Target, a single-strand DNA-binding protein from Glycomyces (possibly one domain of it): MEFHFAVEGQIVRRSPEVFATPNGNQGVRFELAHKPTYRDAAGKWVEGKTQFFDITCWGALADNVLASFERYDTVTVTARNLYAQESGGFAHLKVTAENVAASLRFNTVTPARKERVANAEVRSADGENLPVTVEDPWAGTNAQPAPQPAAA

Starting design, a 93-residue minibinder: GSFNYEDGDVFLVKGGNGPFYDPNSPYIDVELFEFDKKEGAYESPAYKVRKEDFEEVDREVEELIRENPDLSARELAKKVKKILKKYEKRAKQ

Computed backbone of the complex, before any changes:
Amino acid sequence: MEFHFAVEGQIVRRSPEVFATPNGNQGVRFELAHKPTYRDAAGKWVEGKTQFFDITCWGALADNVLASFERYDTVTVTARNLYAQESGGFAHLKVTAENVAASLRFNTVTPARKERVANAEVRSADGENLPVTVEDPWAGTNAQPAPQPAAA
Amino acid sequence: GSFNYEDGDVFLVKGGNGPFYDPNSPYIDVELFEFDKKEGAYESPAYKVRKEDFEEVDREVEELIRENPDLSARELAKKVKKILKKYEKRAKQ
Repeated sequence: MEFHFAVEGQIVRRSPEVFATPNGNQGVRFELAHKPTYRDAAGKWVEGKTQFFDITCWGALADNVLASFERYDTVTVTARNLYAQESGGFAHLKVTAENVAASLRFNTVTPARKERVANAEVRSADGENLPVTVEDPWAGTNAQPAPQPAAA
Repeated sequence: GSFNYEDGDVFLVKGGNGPFYDPNSPYIDVELFEFDKKEGAYESPAYKVRKEDFEEVDREVEELIRENPDLSARELAKKVKKILKKYEKRAKQ
């Protein structure tokens, strides 16, 4: 059964960062803030409540996201999964990204030739601190490097 | 493991999403978010600041948060709002 969506939002709080799972898999993650807009009963455009998504990226996509984006950048995320998880009294919408695309609404982009990378060196080349978020509490969650997680 | 907005988190969100965005405007909206374990997410009204001032706004807010690790999210949010109001007032001049 197909589930596919796209969400546009802003990278908030921190720039995309490297993390490791308990299994030793390495990925990149960021938080996305999406403010919906809709028409009210009178036909006026209004803004809804901001929604937050926890985005996980794997593989070459993760490397490119880490090298390409910072906090406050606007991106569109495509995905085939969404999982709600309660933690700290909040529901967190967790997403494994299929793709992350720059929003051209706000700036131009110049595509760069993909460079081969040494694992650690490129991650620091952007002047970004690349904290590995050790002690990943995801050990008991659905955060894993699967292209299509089990339905929530 | 959640990369999340647990209790005590305070941060900014830049405006410019959706049909209200004007790429030619010299202004942007800036919102403050505060997360509280009891009350959940609080979203401030938008503060309209000059686009050219945003890096300075962000720097002042980040410095305030860094310099006050023992303040509650509510106390931080009050101080951040003062910064945002300062730049909003500057943008109106």

The site lay mostly on the target's strands and their adjoining loops. It offered aromatic surfaces at Trp45, Phe52, Tyr72 and Phe90, among charged residues such as Arg13, Glu31, Lys35 and Arg71. The binder met it with its N-terminal loop, three strands, a loop around position 20 and its first helix.

All structures and effects described here were computed from predicted interfaces rather than measured. Each variant was built on, and compared with, the best design so far, called the baseline. Substitutions always refer to the binder.

## Variant 1: positions 14 and 20

After Lys14 to Glu and Phe20 to Tyr, the binder was predicted to lose affinity relative to the baseline. In the first strand, Glu14 preserved the backbone hydrogen bond to target Gln10 and the packing on Tyr72. Loop residue Phe20 had rested against target Thr37, Trp45, Val46 and Glu47, whereas tyrosine reached only Trp45. Either the charge reversal or the added hydroxyl could have been responsible.

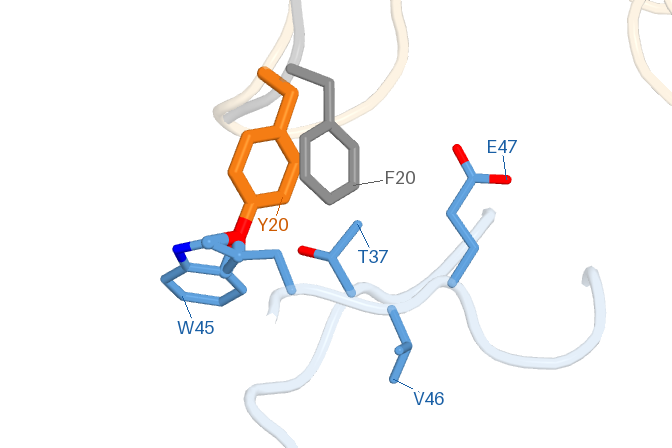
Phe20 to Tyr beside target Thr37, Trp45, Val46 and Glu47, with the old side chain gray, the new one orange and target residues blue. Here and below, any dashes link polar atoms that lie close in one sampled model; some don't hold up in repeat predictions, and the text doesn't count them.

## Variant 2: positions 31, 35 and 54

With Glu31 to Asp, Phe35 to Leu and Phe54 to Lys, the predicted verdict was severe impairment. The complex could not be modelled reliably, so no new contacts could be read. Originally, binder Glu31 had formed a salt bridge with target Lys35, while the phenylalanines lay against target Phe52 and Tyr72, respectively. Removing both rings may have cost too much nonpolar surface.

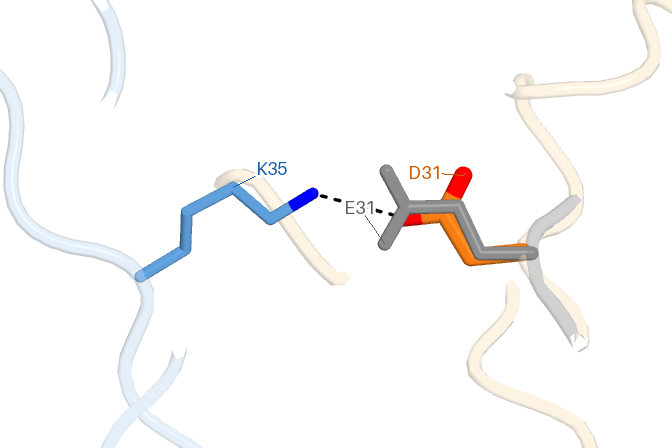
Glu31 to Asp, with target Lys35.

## Variant 3: positions 20 and 43

For Phe20 to Ile and Glu43 to Ser, the model expected binding to hold. Ile20 kept only target Trp45 as a partner. In the third strand, Ser43 gave up glutamate's salt bridge to target Lys35 and hydrogen bond to Thr50. These interactions seemed dispensable here, which also cast suspicion on Glu14 in variant 1.

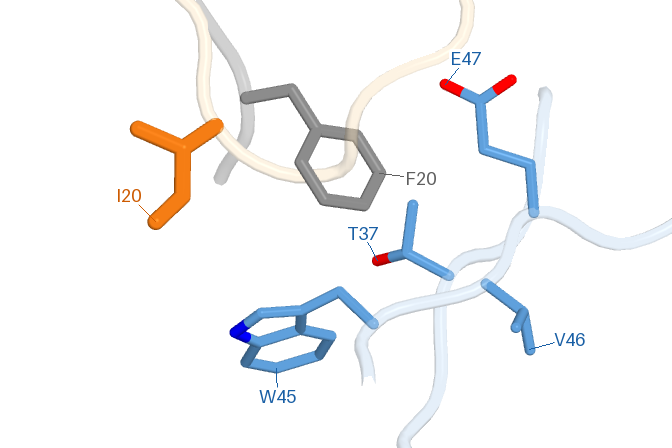
Phe20 to Ile, with target Thr37, Trp45, Val46 and Glu47.

## Variant 4: positions 11 and 58

Phe11 to Tyr and Asp58 to Met brought a large predicted loss in affinity, and no dependable binding arrangement emerged. Phe11, in the first strand, had nestled against target Val12, Arg13 and Phe52. Asp58, in the first helix, had paired with target Arg71 and hydrogen-bonded to Tyr72. Methionine can supply neither that charge nor comparable hydrogen bonding, and tyrosine's hydroxyl may have fitted poorly.

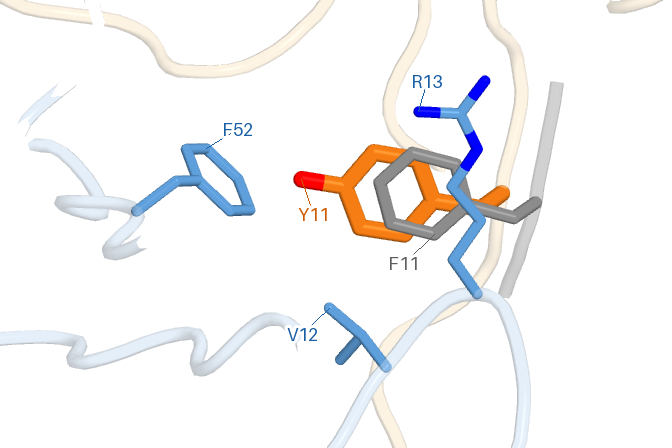
Phe11 to Tyr, with target Val12, Arg13 and Phe52.

## Variant 5: positions 31, 33 and 62

When Glu31 to Pro, Phe33 to Ser and Glu62 to Asp were introduced, predicted binding was impaired. Pro31 abandoned the salt bridge to target Lys35, and Ser33 only grazed Phe52, where phenylalanine had covered both Thr50 and Phe52. On the helix, Asp62 still paired with target Arg71 but no longer packed against it. Lost packing was a plausible cause, as was proline disturbing the second strand.

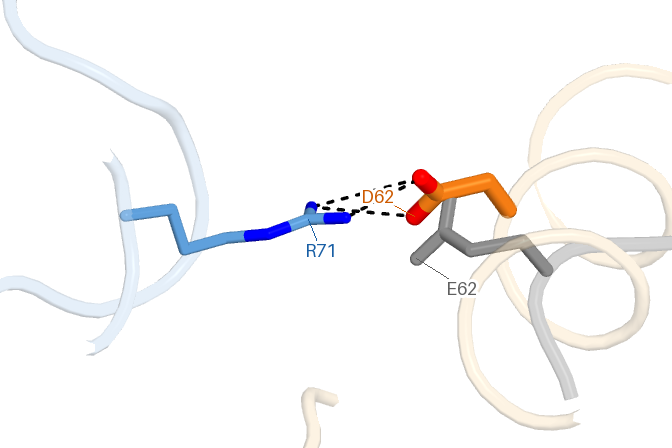
Glu62 to Asp, with target Arg71.

## Variant 6: positions 11 and 40

For Phe11 to Ser and Gly40 to Tyr, binding was expected to fall. Ser11 retained target Arg13 but lost Val12 and Phe52. Tyr40, in the third strand, settled against target Phe90, which glycine had hardly reached. That addition apparently did not compensate for emptying the space the Phe11 ring had filled.

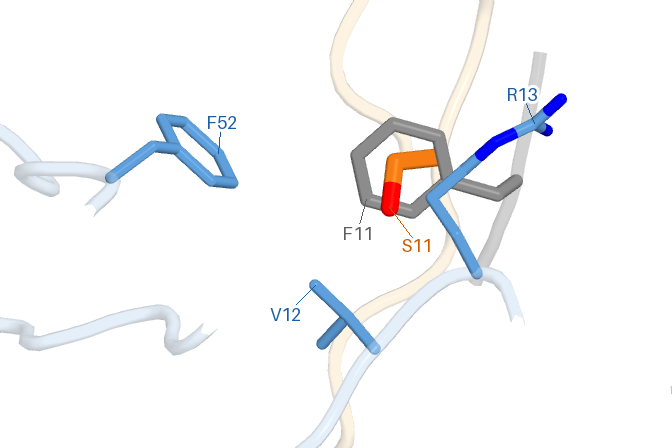
Phe11 to Ser, with target Val12, Arg13 and Phe52.

## Variant 7: positions 35, 43 and 58

After Phe35 to Tyr, Glu43 to Arg and Asp58 to Phe, predicted affinity dropped far below the baseline. The binder's placement was too uncertain to assign contacts. The substitutions removed the acidic partners of target Lys35 and Arg71, and added a hydroxyl to a ring that had rested on Phe52. Arg43 may also have repelled target Lys35.

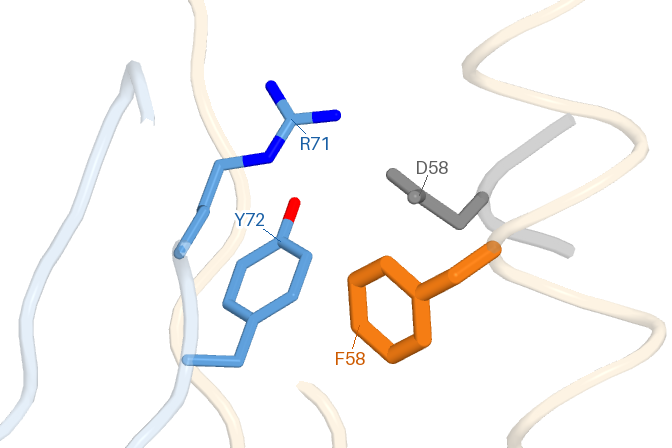
Asp58 to Phe, with target Arg71 and Tyr72.

## Variant 8: positions 5 and 33

With Tyr5 to Met and Phe33 to Ile, the predicted verdict was improvement. In the N-terminal loop, Tyr5 had touched target Glu31, Phe52, Phe90 and His92. Met5 kept Glu31 and Phe52, picked up Arg13 and made a backbone hydrogen bond to target Glu31. Ile33 stayed on target Phe52 while releasing Thr50, against which binder Glu43 now packed. Slimmer hydrophobic side chains may have let the surfaces settle together, though neither was tested alone. Both were carried into the new baseline.

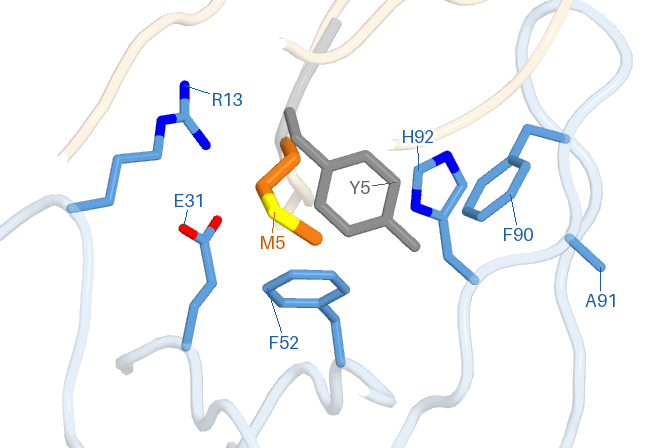
Tyr5 to Met, with target Arg13, Glu31, Phe52, Phe90, Ala91 and His92.

## Variant 9: positions 11 and 12

For Phe11 to Arg and Leu12 to Val, the model expected binding to fall steeply. Arg11 kept phenylalanine's partners and added a salt bridge to target Glu31, but placed a positive charge near target Arg13. Val12, like leucine, lay on target Tyr72. Elsewhere, binder Met5 lost its backbone hydrogen bond. Repulsion and the cost of burying a charge probably outweighed the new pairing.

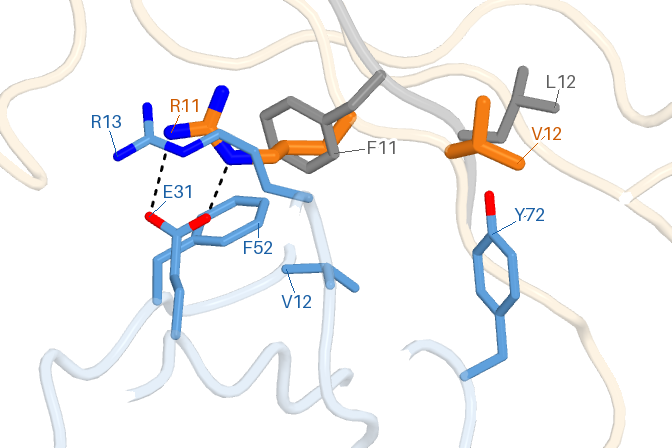
Phe11 to Arg and Leu12 to Val, with target Val12, Arg13, Glu31, Phe52 and Tyr72.

## Variant 10: positions 38 and 41

After Lys38 to Arg and Ala41 to Val, predicted affinity was on a par with the baseline. Loop residue Lys38 had only brushed target Gly88, and strand residue Ala41 had touched Phe52. Neither replacement made a lasting contact, suggesting that the original interactions contributed little.

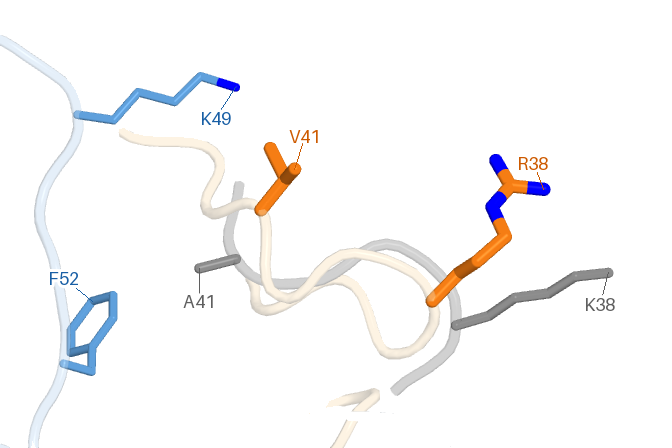
Ala41 to Val and Lys38 to Arg, with target Lys49 and Phe52.

## Variant 11: positions 3, 4 and 35

Introducing Phe3 to Tyr, Asn4 to Asp and Phe35 to Met improved predicted binding. Phe3 had sat only loosely against the target in the baseline. Tyr3 packed against target Arg14, Glu17, Arg29 and Glu31, made backbone hydrogen bonds to Arg13 and Arg14, and hydrogen-bonded to the backbone of Phe30.

Asp4 stayed on target His92 and exchanged a backbone hydrogen bond to Arg13 for a salt bridge to Lys94, despite nearby target Asp54. Met35 lay on target Phe52 and Phe90, where the baseline's phenylalanine had met Phe90 and His92. Firmer anchoring of the N-terminal loop was a likely explanation, though the contributions were not separated. All three substitutions entered the baseline.

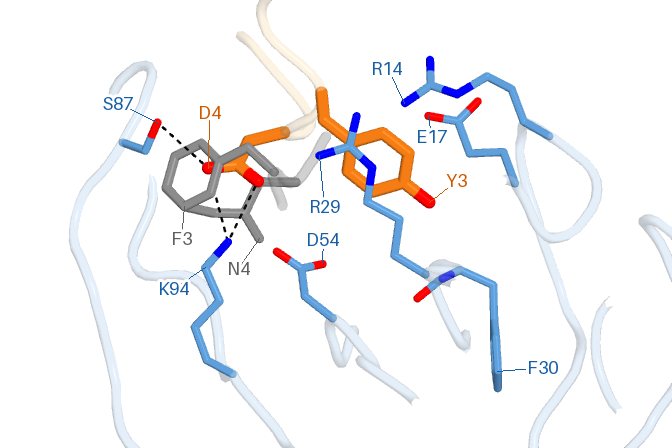
Phe3 to Tyr and Asn4 to Asp, with target Arg14, Glu17, Arg29, Phe30, Asp54, Ser87 and Lys94.

## Variant 12: positions 7 and 54

For Asp7 to Glu and Phe54 to Tyr, binding was expected to weaken. Loop position 7 remained at the fringe of target Phe90, and helix residue Tyr54 packed on target Tyr72 just as phenylalanine had. The contacts did not explain the decline.

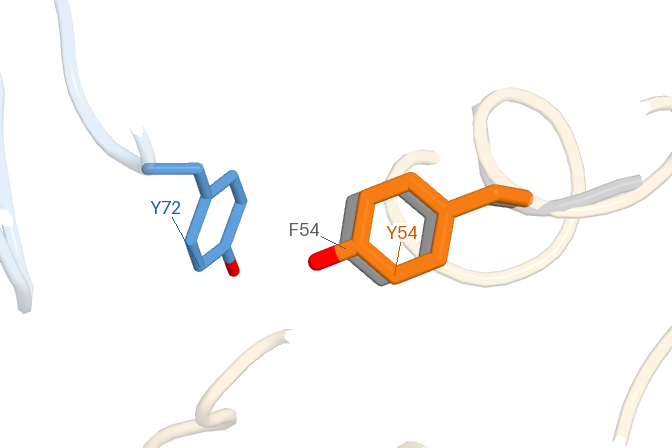
Phe54 to Tyr, with target Tyr72.

## Variant 13: positions 36 and 43

Asp36 to Thr and Glu43 to Asp left predicted affinity about level with the baseline. Position 36, in the second strand, still only skimmed target Phe90. Asp43 kept the salt bridge to target Lys35 and a hydrogen bond to Thr50, although it no longer packed on Thr50 or bonded to its backbone. The shorter acid appeared sufficient.

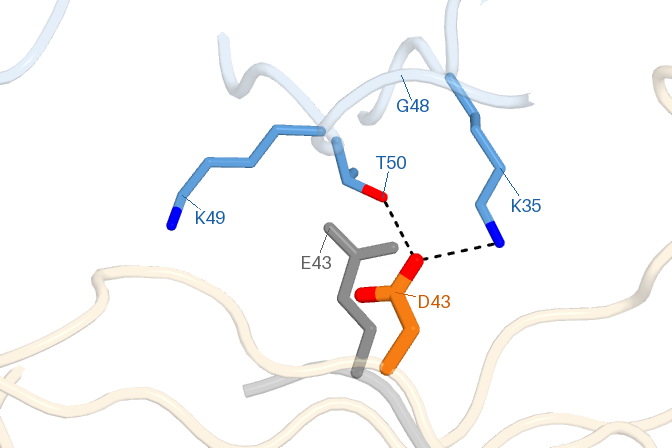
Glu43 to Asp, with target Lys35, Gly48, Lys49 and Thr50.

## Variant 14: positions 13 and 14

With Val13 to Leu and Lys14 to Arg, the predicted verdict was no real change. Leu13 packed on target Gln10, which valine had scarcely reached. Binder Arg14 retained lysine's contacts with target Gln10 and Tyr72 and added a hydrogen bond to the Tyr72 backbone. Extra contacts need not strengthen binding, since making them also displaces water and restrains side chains.

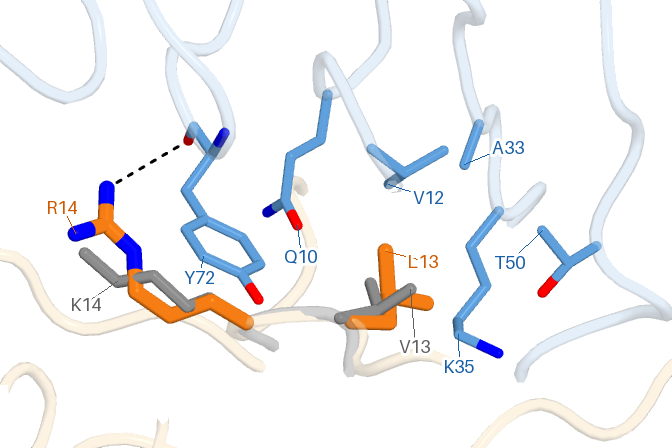
Lys14 to Arg and Val13 to Leu, with target Gln10, Val12, Ala33, Lys35, Thr50 and Tyr72.

## Variant 15: positions 31 and 54

For Glu31 to Asp and Phe54 to Val, the model expected a sharp fall in binding. Asp31 maintained the salt bridge to target Lys35 and was no longer close to Glu47. Val54, however, lost the hold that phenylalanine had on target Tyr72. This missing aromatic packing was the likelier cause, although Asp31 had also appeared in the poorly ranked variant 2.

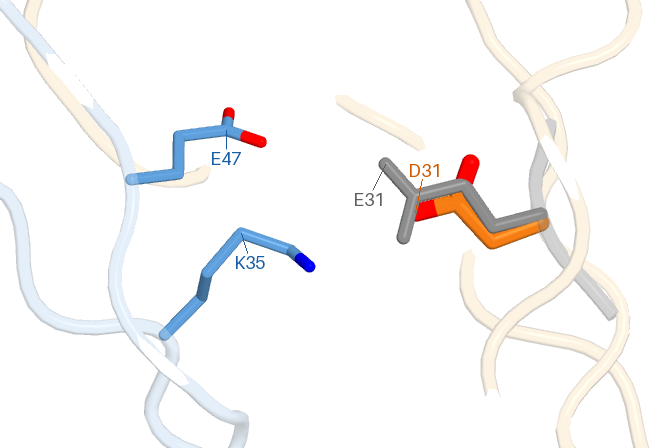
Glu31 to Asp, with target Lys35 and Glu47.

## Variant 16: positions 41 and 58

After Ala41 to Leu and Asp58 to Met, the binder showed a large loss in predicted affinity. Leu41 remained on target Phe52, like alanine. Met58 lay against target Arg71 and Tyr72 without aspartate's salt bridge or hydrogen bond, and binder Leu12 lost contact with Tyr72. Together with variants 4 and 7, this suggested that nonpolar bulk could not replace the carboxylate.

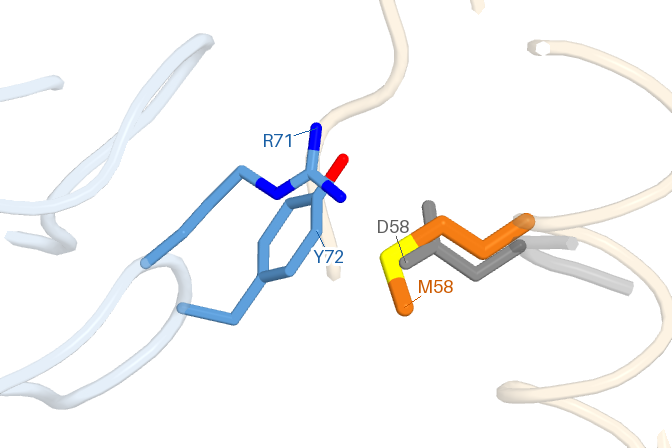
Asp58 to Met, with target Arg71 and Tyr72.

## Variant 17: positions 31, 41 and 43

When Glu31 to Gln, Ala41 to Glu and Glu43 to Ser were introduced, predicted binding was badly impaired. Gln31 and Ser43 only grazed target Lys35, leaving it without its salt bridges, and Glu41 set a charge against target Phe52 where alanine had been. The binder shifted, and its Tyr3 lost backbone hydrogen bonds to target Arg13 and Arg14. Since Ser43 had been tolerated earlier, the likelier causes were Glu41 or removing both acids together.

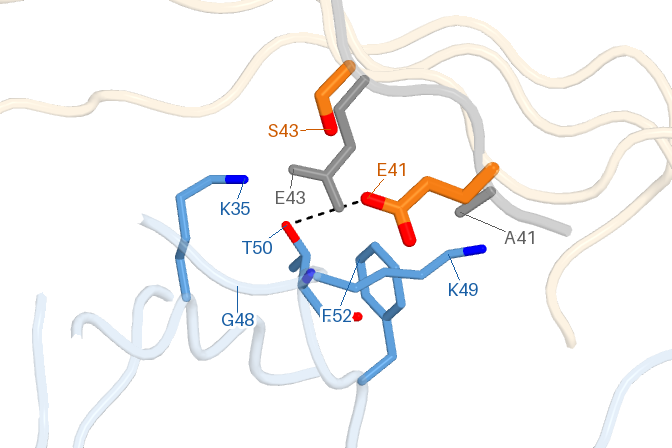
Glu43 to Ser and Ala41 to Glu, with target Lys35, Gly48, Lys49, Thr50 and Phe52.

## Variant 18: positions 31 and 73

For Glu31 to Ser and Ala73 to Gly, the model expected binding to rise. Ser31 made no lasting target contact, giving up the salt bridge to Lys35 but also escaping the like charge of Glu47. Binder Glu43 still paired with target Lys35, and Ile33 regained packing on Phe52 that it had lost in variant 11. Position 73, in the second helix, engaged the target neither before nor after.

Relief of repulsion may have helped, but could not be the whole story, since proline and glutamine had also removed this charge in variants that fared worse. Both substitutions were kept.

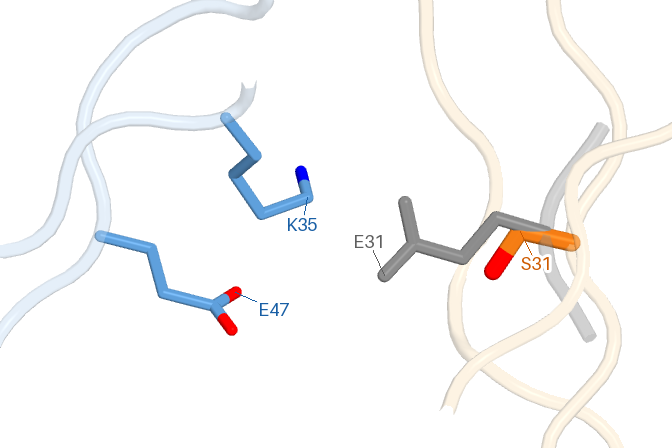
Glu31 to Ser, with target Lys35 and Glu47.

## The resulting design

Variant 18 was the best overall, with a confidently modelled interface and far better predicted binding than the start. It carried Phe3 to Tyr, Asn4 to Asp, Tyr5 to Met, Glu31 to Ser, Phe33 to Ile, Phe35 to Met and Ala73 to Gly.

Final sequence: GSYDMEDGDVFLVKGGNGPFYDPNSPYIDVSLIEMDKKEGAYESPAYKVRKEDFEEVDREVEELIRENPDLSGRELAKKVKKILKKYEKRAKQ

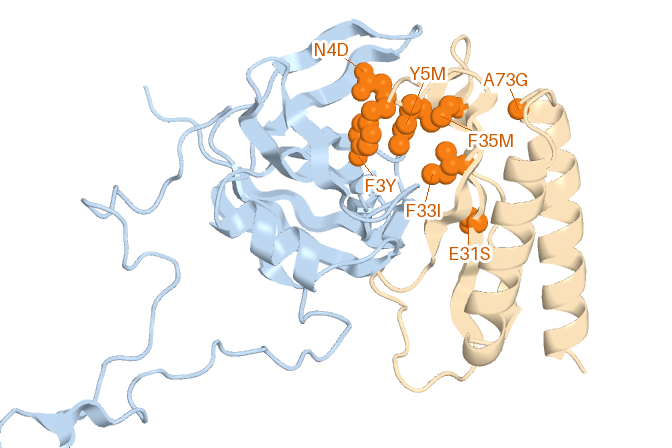
The whole final complex, with the target pale blue, the binder pale orange and side chains that differ from the start as orange spheres.

## What the target wants

Because substitutions came in groups, these preferences are inferences. The predictions favored an anchored N-terminal loop, with tyrosine at binder position 3 combining packing and hydrogen bonding around target Arg14, Arg29 and Phe30, and aspartate at 4 facing Lys94. Around target Phe52 they favored hydrophobic side chains: phenylalanine at 11, methionine at 5 and 35, and isoleucine at 33.

At target Arg71 and Tyr72, they favored binder Phe54 for aromatic packing and Asp58 for charge pairing and hydrogen bonding, supported by Leu12 and Glu62. Near target Lys35, an acid at binder position 43 appeared to suffice, with serine at 31.

The predictions argued against replacing Phe11, Phe54 or Asp58, since every variant that did so fared worse, even when the replacement was a similar ring. They also disfavored placing charges against target Phe52, adding a positive charge beside Arg13, and leaving Lys35 without an acidic partner.